# Fitting a minibinder to peptide deformylase

How do you cover a protein surface where greasy side chains sit beside charges and exposed backbone? Burying hydrocarbon usually pays, but stripping water from a polar group is costly unless it finds a new partner. This site on a plant peptide deformylase poses that problem to a 93-residue minibinder.

Target sequence: MNRPGSQTDEIGSERIQKIIEDMVKVMRKAPGLALPAAPDWNSLKQIIVLEDTKEYISYAPKDDIKAQDRRPFELLVIINPKLKKKGKKAALFFEGCLSVDGFRAVVERYLEVEVTGLNQSGQPIKIDASGWQARILQHECDHLDGTLYVDKMVPRTFRTVENLDLPLATGCPKLGVRLLS

Starting binder: GRRRERVRLTVRFRDRRGRRRVLRTVGVLVIEELSERFTPYVLLAITRYEGRTEVVLGEMISRDREDEPRSMEARLVDREEGIAVRAEVEIER

Predicted structure:
Amino acid sequence: MNRPGSQTDEIGSERIQKIIEDMVKVMRKAPGLALPAAPDWNSLKQIIVLEDTKEYISYAPKDDIKAQDRRPFELLVIINPKLKKKGKKAALFFEGCLSVDGFRAVVERYLEVEVTGLNQSGQPIKIDASGWQARILQHECDHLDGTLYVDKMVPRTFRTVENLDLPLATGCPKLGVRLLS
Amino acid sequence: GRRRERVRLTVRFRDRRGRRRVLRTVGVLVIEELSERFTPYVLLAITRYEGRTEVVLGEMISRDREDEPRSMEARLVDREEGIAVRAEVEIER
């Protein structure tokens, strides 16, 4: 983990600020997409950008919006995020590859999380997230660790988008919120 | 904009007994050309291997004017069981 002072100076640089601007531009061309920190996998270059607007949310099915507690939030830029769970609730919902609408699988995520890190100005921040926001934060933080959703998926739930409406296999946990033991 | 290219893949992985394996297939590389600095790449292929249907999934963000990837880390997923293993993929156009 990098020292905060050195991270603050580099974060303020023109290069890092332009990288963040490009990430935001790319994210906004694909509404509802969070981008993982990609450009500098060195000690201070783990960056996540995410945003969700009322307009973006309007494209999603209403049952999904309600089930995942999907609410609008302003642009978040988080540098060197550290994520931890809050509480004992989790949720099982389908996830997929953000850039390709080919496959989905059920992934269990904590319902609430805390994410800490540095903001775009290099200052410490703490985000309490729940529902959909918590899910995408966990998804993107996994990417930073080299973990994909298929590494965590519930067996026998992997399917094409065309088959999302098919029932889950016998013995699979039901979609929705549940308590973790 | 989004662009799709058909690509030939050489997929290298270890099977469940730890043996090195290679499979060759055709897949699609999806390219999101939205920025000069960052171009997200997603790799997808569906193939048969030893009597099973396997799915190759990869995701990468190119940076700093890099051209499209020639290789990437991916997963080989057994479609029925939903079990993933790590794979390295060479991409030929």
């Amino acid at each position: 983990m990098n020292r905060p002072g050195s991270q603050t100076d580099e974060i303020g640089s023109e290069r890092i600020q332009k990288i963040i601007e490009d990430m935001v531009k790319v994210m906004r061309k694909a509404p509802g997409l969070a981008l993982p920190a990609a450009p500098d996998w060195n000690s201070l270059k783990q960056i996540i950008v995410l945003e969700d607007t009322k307009e973006y949310i309007s494209y999603a099915p209403k049952d999904d919006i309600k089930a995942q507690d999907r609410r609008p939030f302003e642009l978040l830029v988080i540098i060197n995020p550290k994520l931890k769970k809050k509480g004992k609730k989790a949720a099982l919902f389908f996830e997929g590859c953000l850039s390709v609408d080919g496959f989905r699988a059920v992934v269990e995520r904590y319902l609430e999380v805390e994410v800490t890190g540095l903001n775009q100005s290099g200052q410490p921040i703490k985000i309490d997230a729940s529902g959909w926001q918590a899910r995408i934060l966990q998804h993107e933080c996994d990417h930073l660790d080299g973990t994909l959703y298929v590494d965590k998926m519930v067996p026998r739930t992997f399917r094409t988008v065309e088959n999302l409406d098919l029932p889950l296999a016998t013995g699979c946990p039901k979609l929705g919120v549940r308590l973790l033991s | 904009g989004r662009r799709r290219e058909r690509v030939r893949l050489t997929v290298r992985f270890r099977d469940r007994r730890g043996r090195r394996r290679v499979l060759r297939t055709v897949g699609v590389l999806v390219i999101e050309e939205l920025s000069e600095r960052f171009t997200p790449y997603v790799l997808l292929a569906i193939t048969r291997y030893e009597g099973r249907t396997e799915v190759v999934l990869g995701e990468m963000i190119s940076r700093d004017r890099e051209d499209e990837p020639r290789s990437m880390e991916a997963r080989l997923v057994d479609r029925e069981e939903g079990i993933a293993v790590r794979a390295e993929v060479e991409i030929e156009r």

All structures and outcomes here are model predictions, untested by experiment. Each round makes substitutions in the parent, the best binder so far.

## 1. E59A + E81D

Binder Glu59, on strand 4, packs against and hydrogen-bonds to target His143, while loop residue Glu81 bonds backbone to backbone with target Arg156. What does E59A + E81D do to complex formation?

It is predicted to be strongly disfavoured, so the parent stays. Asp81 keeps the backbone bond, but Ala59 has no stable contact, making position 59 the likelier culprit.

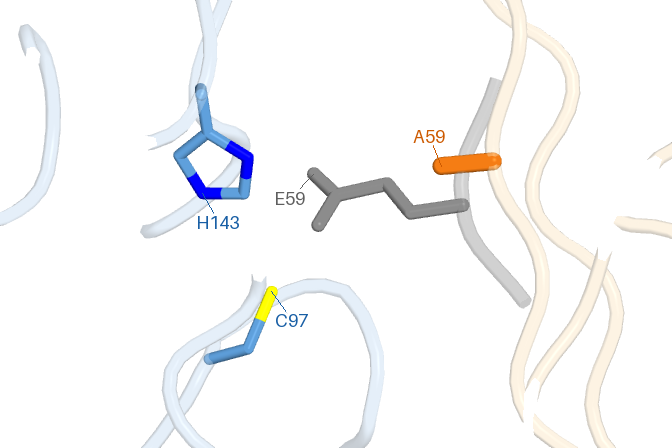
E59A beside target Cys97 and His143, with the old side chain gray, the new one orange and target residues blue. Each close-up shows one of several predicted models, with close polar atoms joined by dashes; some don't hold up in repeat predictions, and the text doesn't count them.

## 2. S35H + V77W

Binder loop residue Ser35 grazes target Asp22, and Val77, on strand 5, rests on target Val150 and Phe158. Would you expect S35H + V77W to loosen the binder's hold?

Yes, the predicted hold loosens greatly, and the binder cannot be placed reliably. Tryptophan may be too bulky here, though the histidine could share the blame.

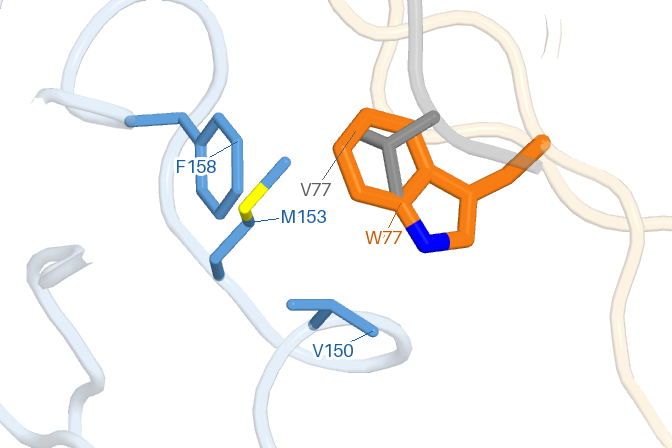
V77W near target Val150, Met153 and Phe158.

## 3. R37G + G82S

Binder loop residue Arg37 forms a salt bridge with target Asp22. Gly82, on strand 6, skims target Met153, Pro155, Arg156 and Phe158. Would R37G + G82S destabilise the complex?

Yes, it is likely much less stable, and no dependable pose emerges. Losing the bridge or crowding the space beside glycine could each be responsible.

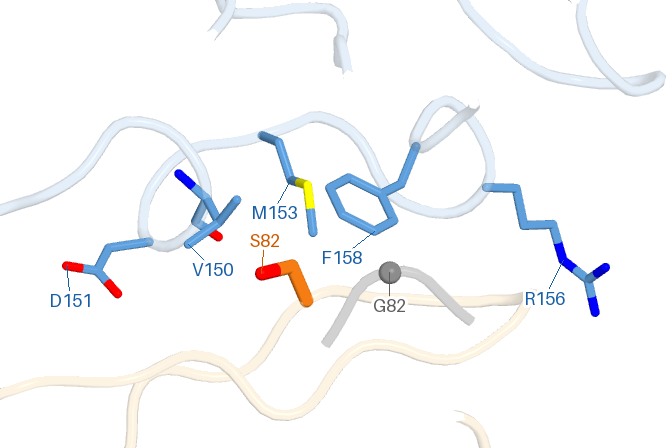
G82S laid onto the parent's pose, near target Val150, Asp151 and Arg156.

## 4. F38R + R79H

Binder Phe38, on strand 3, brushes target Val26, and loop residue Arg79 lightly touches target Phe103, Phe158, Thr160 and Asn163. Is F38R + R79H favourable for binding?

No, it is predicted to be unfavourable. Arg38 finds no lasting partner, and His79 only grazes target Arg159. The binder shifts and its Arg75 stops packing against target Leu148 and Asp151, which may explain the decline.

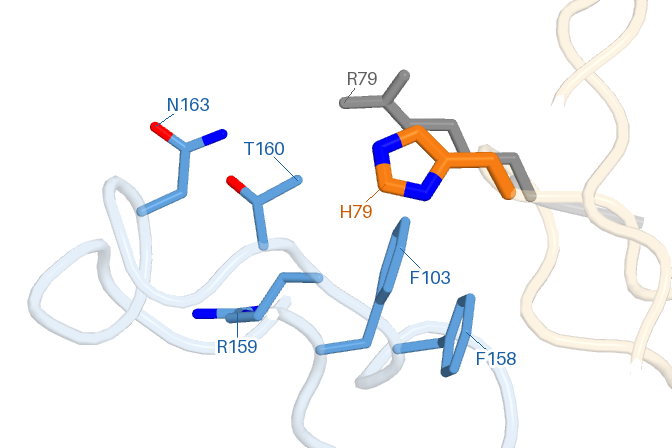
R79H near target Phe103, Phe158, Arg159 and Thr160.

## 5. P40T + E81Q

Binder Pro40, on strand 3, has no consistent contact, while Glu81 makes its backbone bond to target Arg156. If we make P40T + E81Q, do we lose affinity?

Yes, predicted affinity falls sharply, and the binding mode becomes uncertain. Glutamine could make the same backbone bond, so the contacts offer no clear explanation.

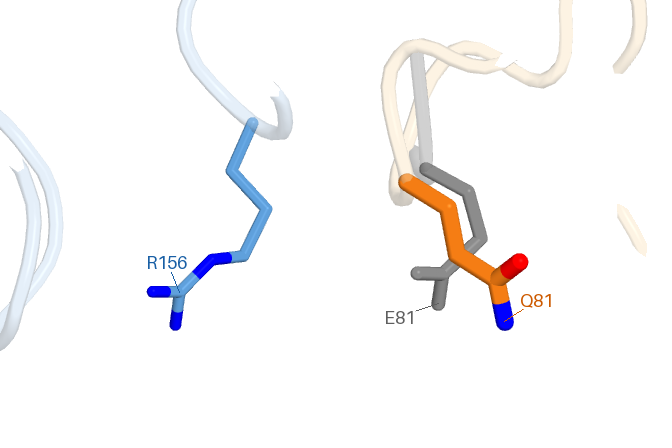
E81Q beside target Arg156.

## 6. V42T + I46T

On binder strand 3, Val42 lies against target Ser99 and Val100, and Ile46 against target Phe103. Is V42T + I46T predicted to strengthen or weaken binding?

It is predicted to strengthen it greatly, and both substitutions enter the parent. Thr42 keeps only Val100, and Thr46 merely brushes Phe103, so the contacts do not explain the gain. Perhaps threonine, which is branched and comfortable in strands, better suits partly wet positions.

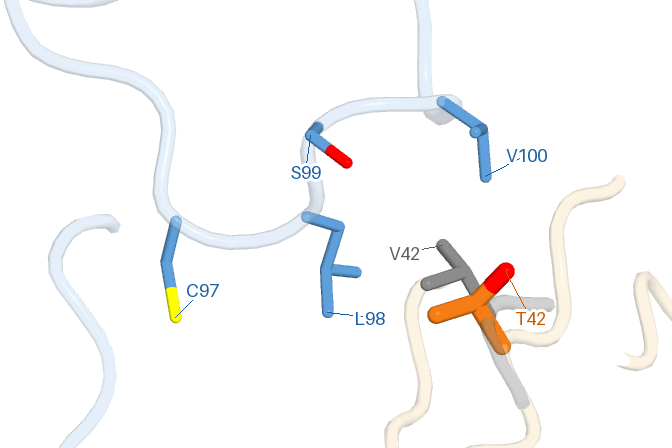
V42T beside target Cys97, Leu98, Ser99 and Val100.

## 7. L44D + E59V

Binder Leu44, on strand 3, packs against target Asp101 and Phe103, and Glu59 still bonds to target His143. How should L44D + E59V affect complex formation?

It is predicted to be heavily disfavoured, with no trustworthy pose. Asp44 may repel the target's Asp101, and valine's side chain cannot replace the hydrogen bond.

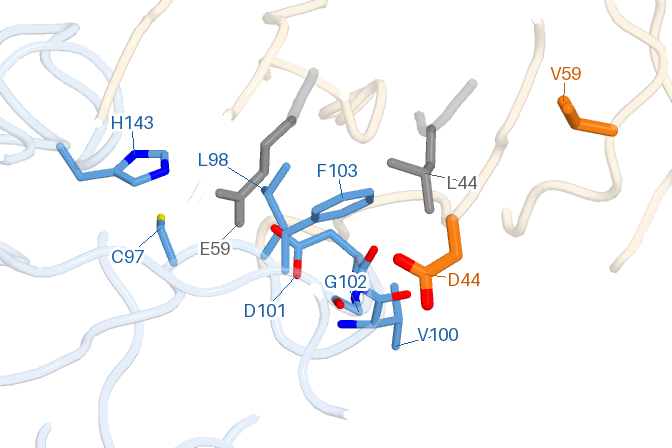
L44D + E59V laid onto the parent's pose, near target Asp101, Phe103 and His143.

## 8. G58W + R79N

Binder Gly58, on strand 4, has no regular partner, and Arg79 still skims the target around Phe103 and Phe158. Would you expect G58W + R79N to loosen the hold?

Yes, the modelled hold is far looser. Trp58 only grazes target Ser99, as Asn79 does target Arg156 and Phe158. The binder shifts, and its Arg86 gains a hydrogen bond to the target's Gly146 backbone. That seems poor compensation, since binder Val55 leaves target Phe103 and binder Glu81 loses its backbone bond.

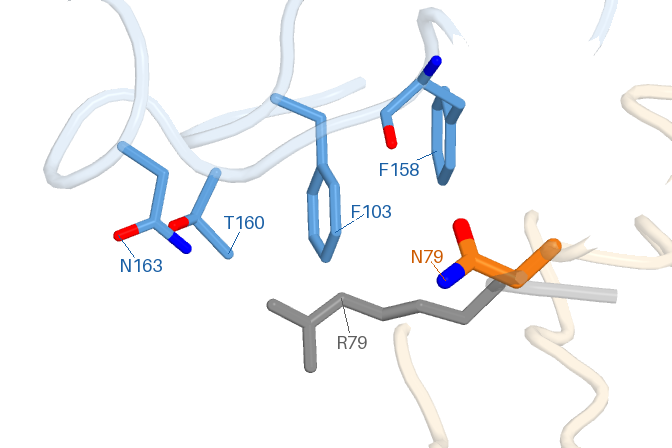
R79N near target Phe103, Phe158, Thr160 and Asn163.

## 9. T42Y + E59I

Binder Thr42 rests on target Val100, and binder Glu59 pairs with target His143. Would T42Y + E59I destabilise the complex?

Yes, the predicted loss of stability is large. Tyr42 packs against target Ser99 instead, while Ile59 only skims His143 and its neighbours. Binder Ile61 gains contact with target Pro36, but the missing hydrogen bond or the tyrosine's bulk may outweigh that.

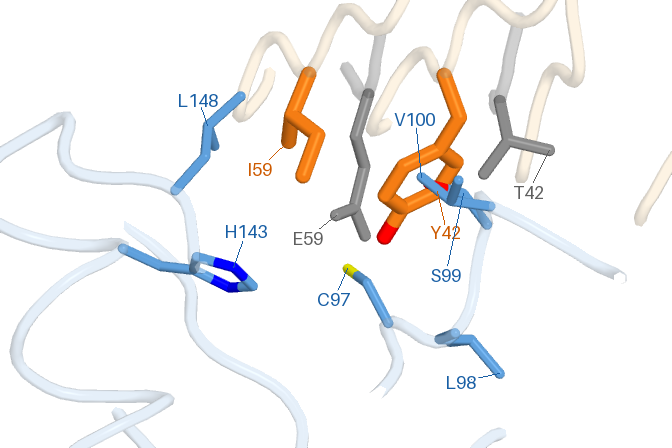
T42Y + E59I near target Ser99, Val100 and His143.

## 10. L34G + E81S

Binder loop residue Leu34 leans on target Val26 and Lys29, and binder Glu81 holds the backbone of target Arg156. Could you say whether L34G + E81S favours binding?

It is predicted to be highly unfavourable, leaving the binder without a convincing placement. Removing leucine's hydrophobic contact is a plausible cause, though the serine may contribute.

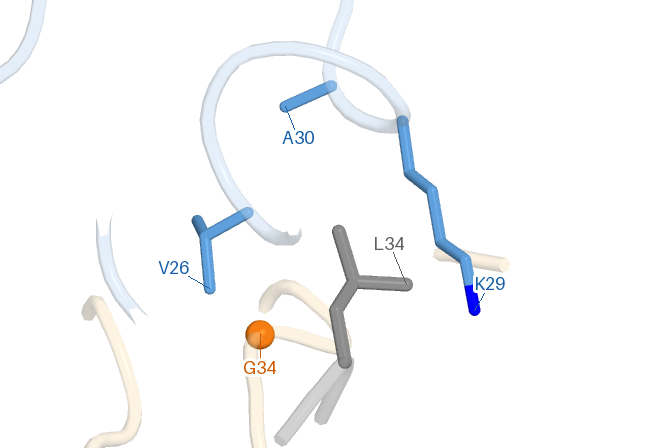
L34G laid onto the parent's pose, beside target Val26, Lys29 and Ala30.

## 11. V55F + E59M

On binder strand 4, Val55 meets target Phe103 and Phe158, while Glu59 engages target His143. If we make V55F + E59M, do we lose affinity?

Yes, computed affinity drops steeply, and no reliable pose is found. Another ring may crowd the target's phenylalanines, and methionine is a poor substitute for a hydrogen-bonding carboxylate.

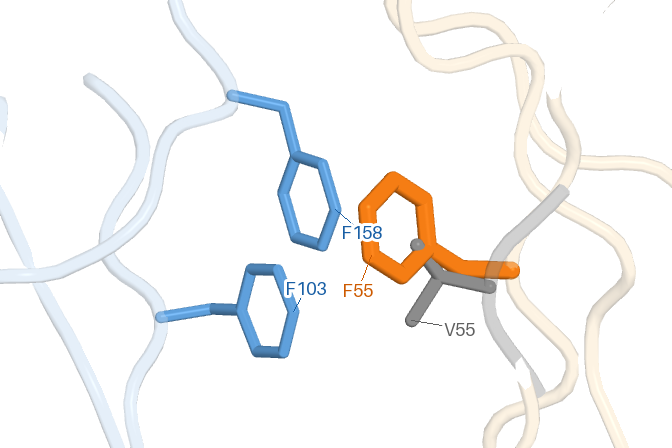
V55F beside target Phe103 and Phe158.

## 12. E59D + R63L

Binder Glu59 contacts target His143. Further along strand 4, Arg63 packs against target Pro39, bonds to its backbone and forms a salt bridge with target Asp40, while lying near target Arg15. Is E59D + R63L predicted to strengthen or weaken binding?

It is predicted to strengthen it, and both substitutions carry forward. Asp59 now rests on target Ser99, and Leu63 keeps the Pro39 packing. Relieving repulsion from Arg15 may outweigh the lost polar bonds, though neither substitution is tested alone.

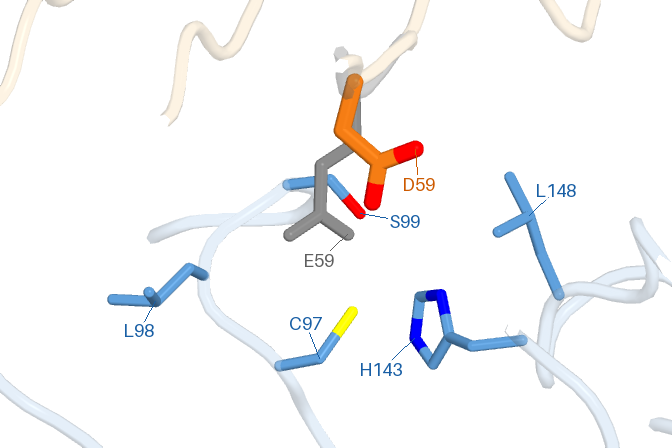
E59D near target Ser99, His143 and Leu148.

## 13. P40L + D59E

In this parent, binder Pro40 touches target Val26, and binder Asp59 touches target Ser99. What do you predict for complex formation with P40L + D59E?

It is predicted to be essentially unaffected, so the parent stays. Leu40 has no steady partner, and Glu59 only grazes target Ser99, His143 and their neighbours. Binder Leu57 gains packing against target Phe158, while binder Leu34, Arg37 and Phe38 lose contacts along the target helix. Either acid seems acceptable at 59, unless opposing effects cancel.

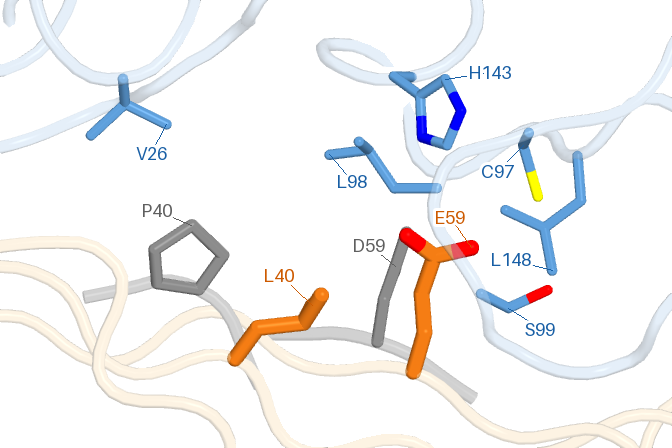
P40L + D59E near target Val26, Ser99 and His143.

## 14. V77I + G82S

Binder Val77 sits on target Val150 and Phe158, and Gly82 skims the target loop around Arg156. Would you expect V77I + G82S to loosen the hold?

Yes, it is predicted to loosen greatly. Ile77 keeps the same partners, and Ser82 even packs against Val150 and hydrogen-bonds to target Asp151. But the pose shifts: binder Arg79 and Glu80 gain contacts with Arg156, while binder Arg37, Phe38 and Thr42 lose packing elsewhere. A side chain at 82 may lever the binder out of position.

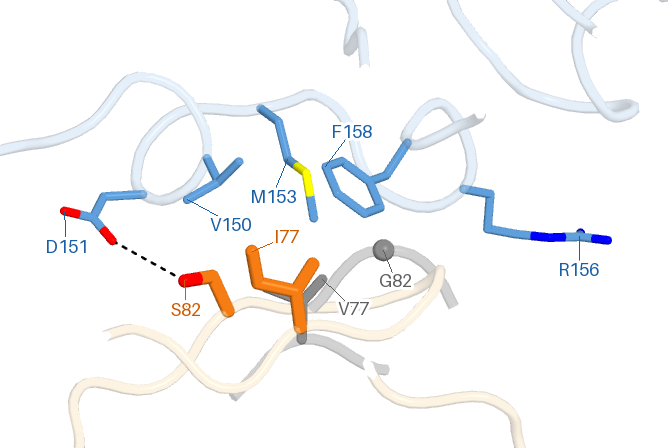
V77I + G82S near target Val150, Asp151 and Phe158.

## 15. E81A + G82W

Binder Glu81 bonds to the backbone of target Arg156, and neighbouring Gly82 lies lightly against that loop. Would E81A + G82W destabilise the complex?

Yes, it is likely severely destabilised, and its geometry is unresolved. This fits a shortage of room at 82, although removing glutamate could also matter.

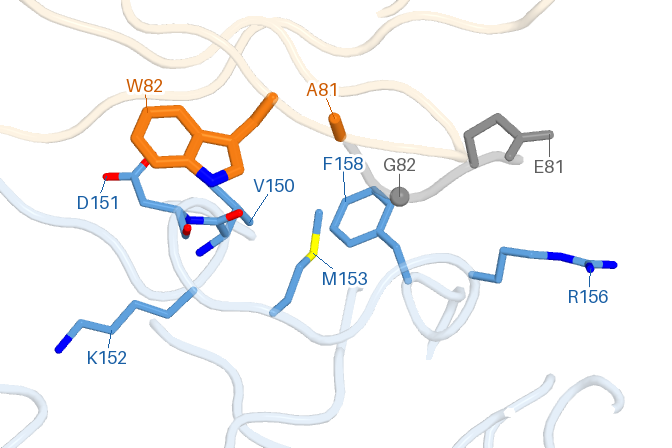
E81A + G82W laid onto the parent's pose, near target Met153, Arg156 and Phe158.

## 16. V77I + R79Y

Binder Val77 packs against target Val150 and Phe158, while Arg79 just reaches target Phe103, Phe158 and Thr160. Is V77I + R79Y a favourable change for binding?

Yes, it is predicted to be favourable, and the variant becomes the parent. Ile77 keeps valine's partners. Tyr79 packs against target Phe103, Phe158, Arg159 and Thr160, and hydrogen-bonds to the Thr160 backbone. A ring with a polar tip plausibly suits this mixed patch, though isoleucine may help too. Its presence here also points to G82S as the likelier problem in round 14.

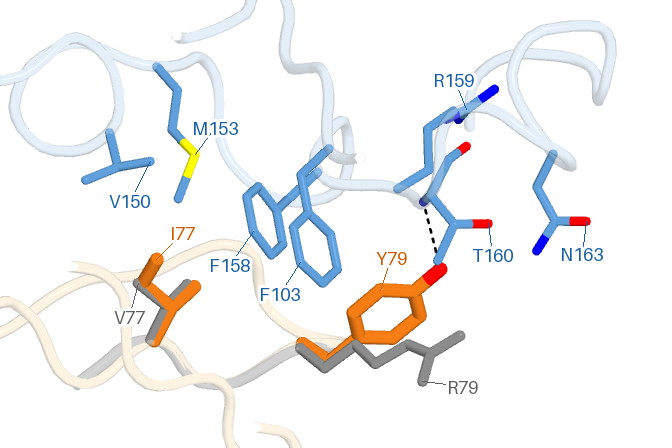
V77I + R79Y near target Phe103, Val150, Phe158 and Thr160.

## 17. F38M + P40W

Binder Phe38 now nestles among target Met23, Val26, Leu35 and Ala37, and binder Pro40 also touches Val26. If we make F38M + P40W, do we lose affinity?

Yes, predicted affinity falls, and the parent stays. Met38 contacts target Asp22 and Met23, while Trp40 meets target Ser99. Binder Leu34 and Arg37 also lose some helix packing. Poorer coverage around Val26 is a likely reason.

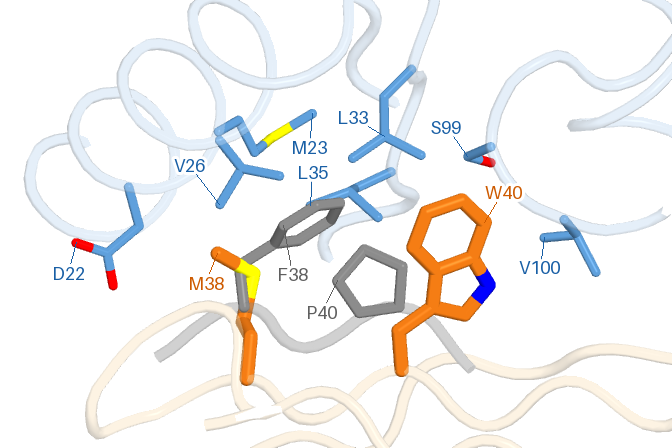
F38M + P40W near target Asp22, Met23, Val26 and Ser99.

## What this target wants

The best design comes from round 16 and carries V42T + I46T + E59D + R63L + V77I + R79Y. It is predicted to bind far better than the start, with a confidently modelled interface.

Final binder: GRRRERVRLTVRFRDRRGRRRVLRTVGVLVIEELSERFTPYTLLATTRYEGRTEVVLGDMISLDREDEPRSMEARLIDYEEGIAVRAEVEIER

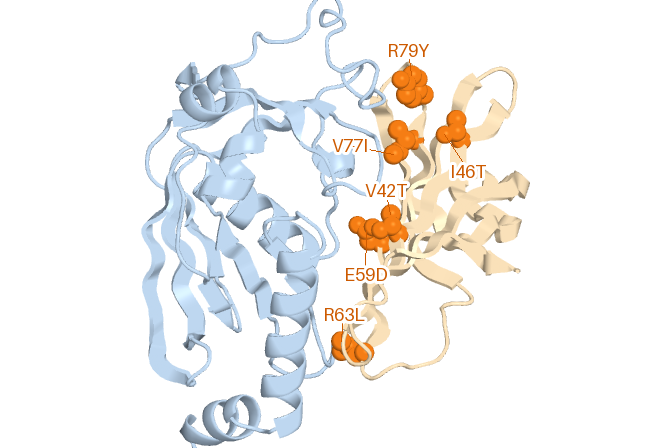
The final complex, with the target pale blue, the binder pale orange and side chains that differ from the start as orange spheres.

The predictions favour hydrophobic patches edged with polar bonds. Binder Leu34, Phe38 and Pro40 cover target Val26, while binder Ser35 and Arg37 bond to target Asp22. Binder Val55, Ile77 and Ala84 supply compact aliphatic groups, and Tyr79 a ring, to the target patch of Phe103, Val150 and Phe158. Around it, binder Arg75 and Glu81 form salt bridges with target Asp151 and Arg156, respectively. Near target Arg15, the favoured design offers neutral Leu63 and acidic Asp64.

On the binder, the predictions also favour threonines at 42 and 46 together, glycine at 82, and an acid at 59, even though Asp59 is not a main final contact. They argue against large rings at 55 or 77, an acid at 44, glycine at 34 or 37, and replacing Phe38 or Glu81. Each warning comes from paired substitutions, so blame on any single residue remains an inference.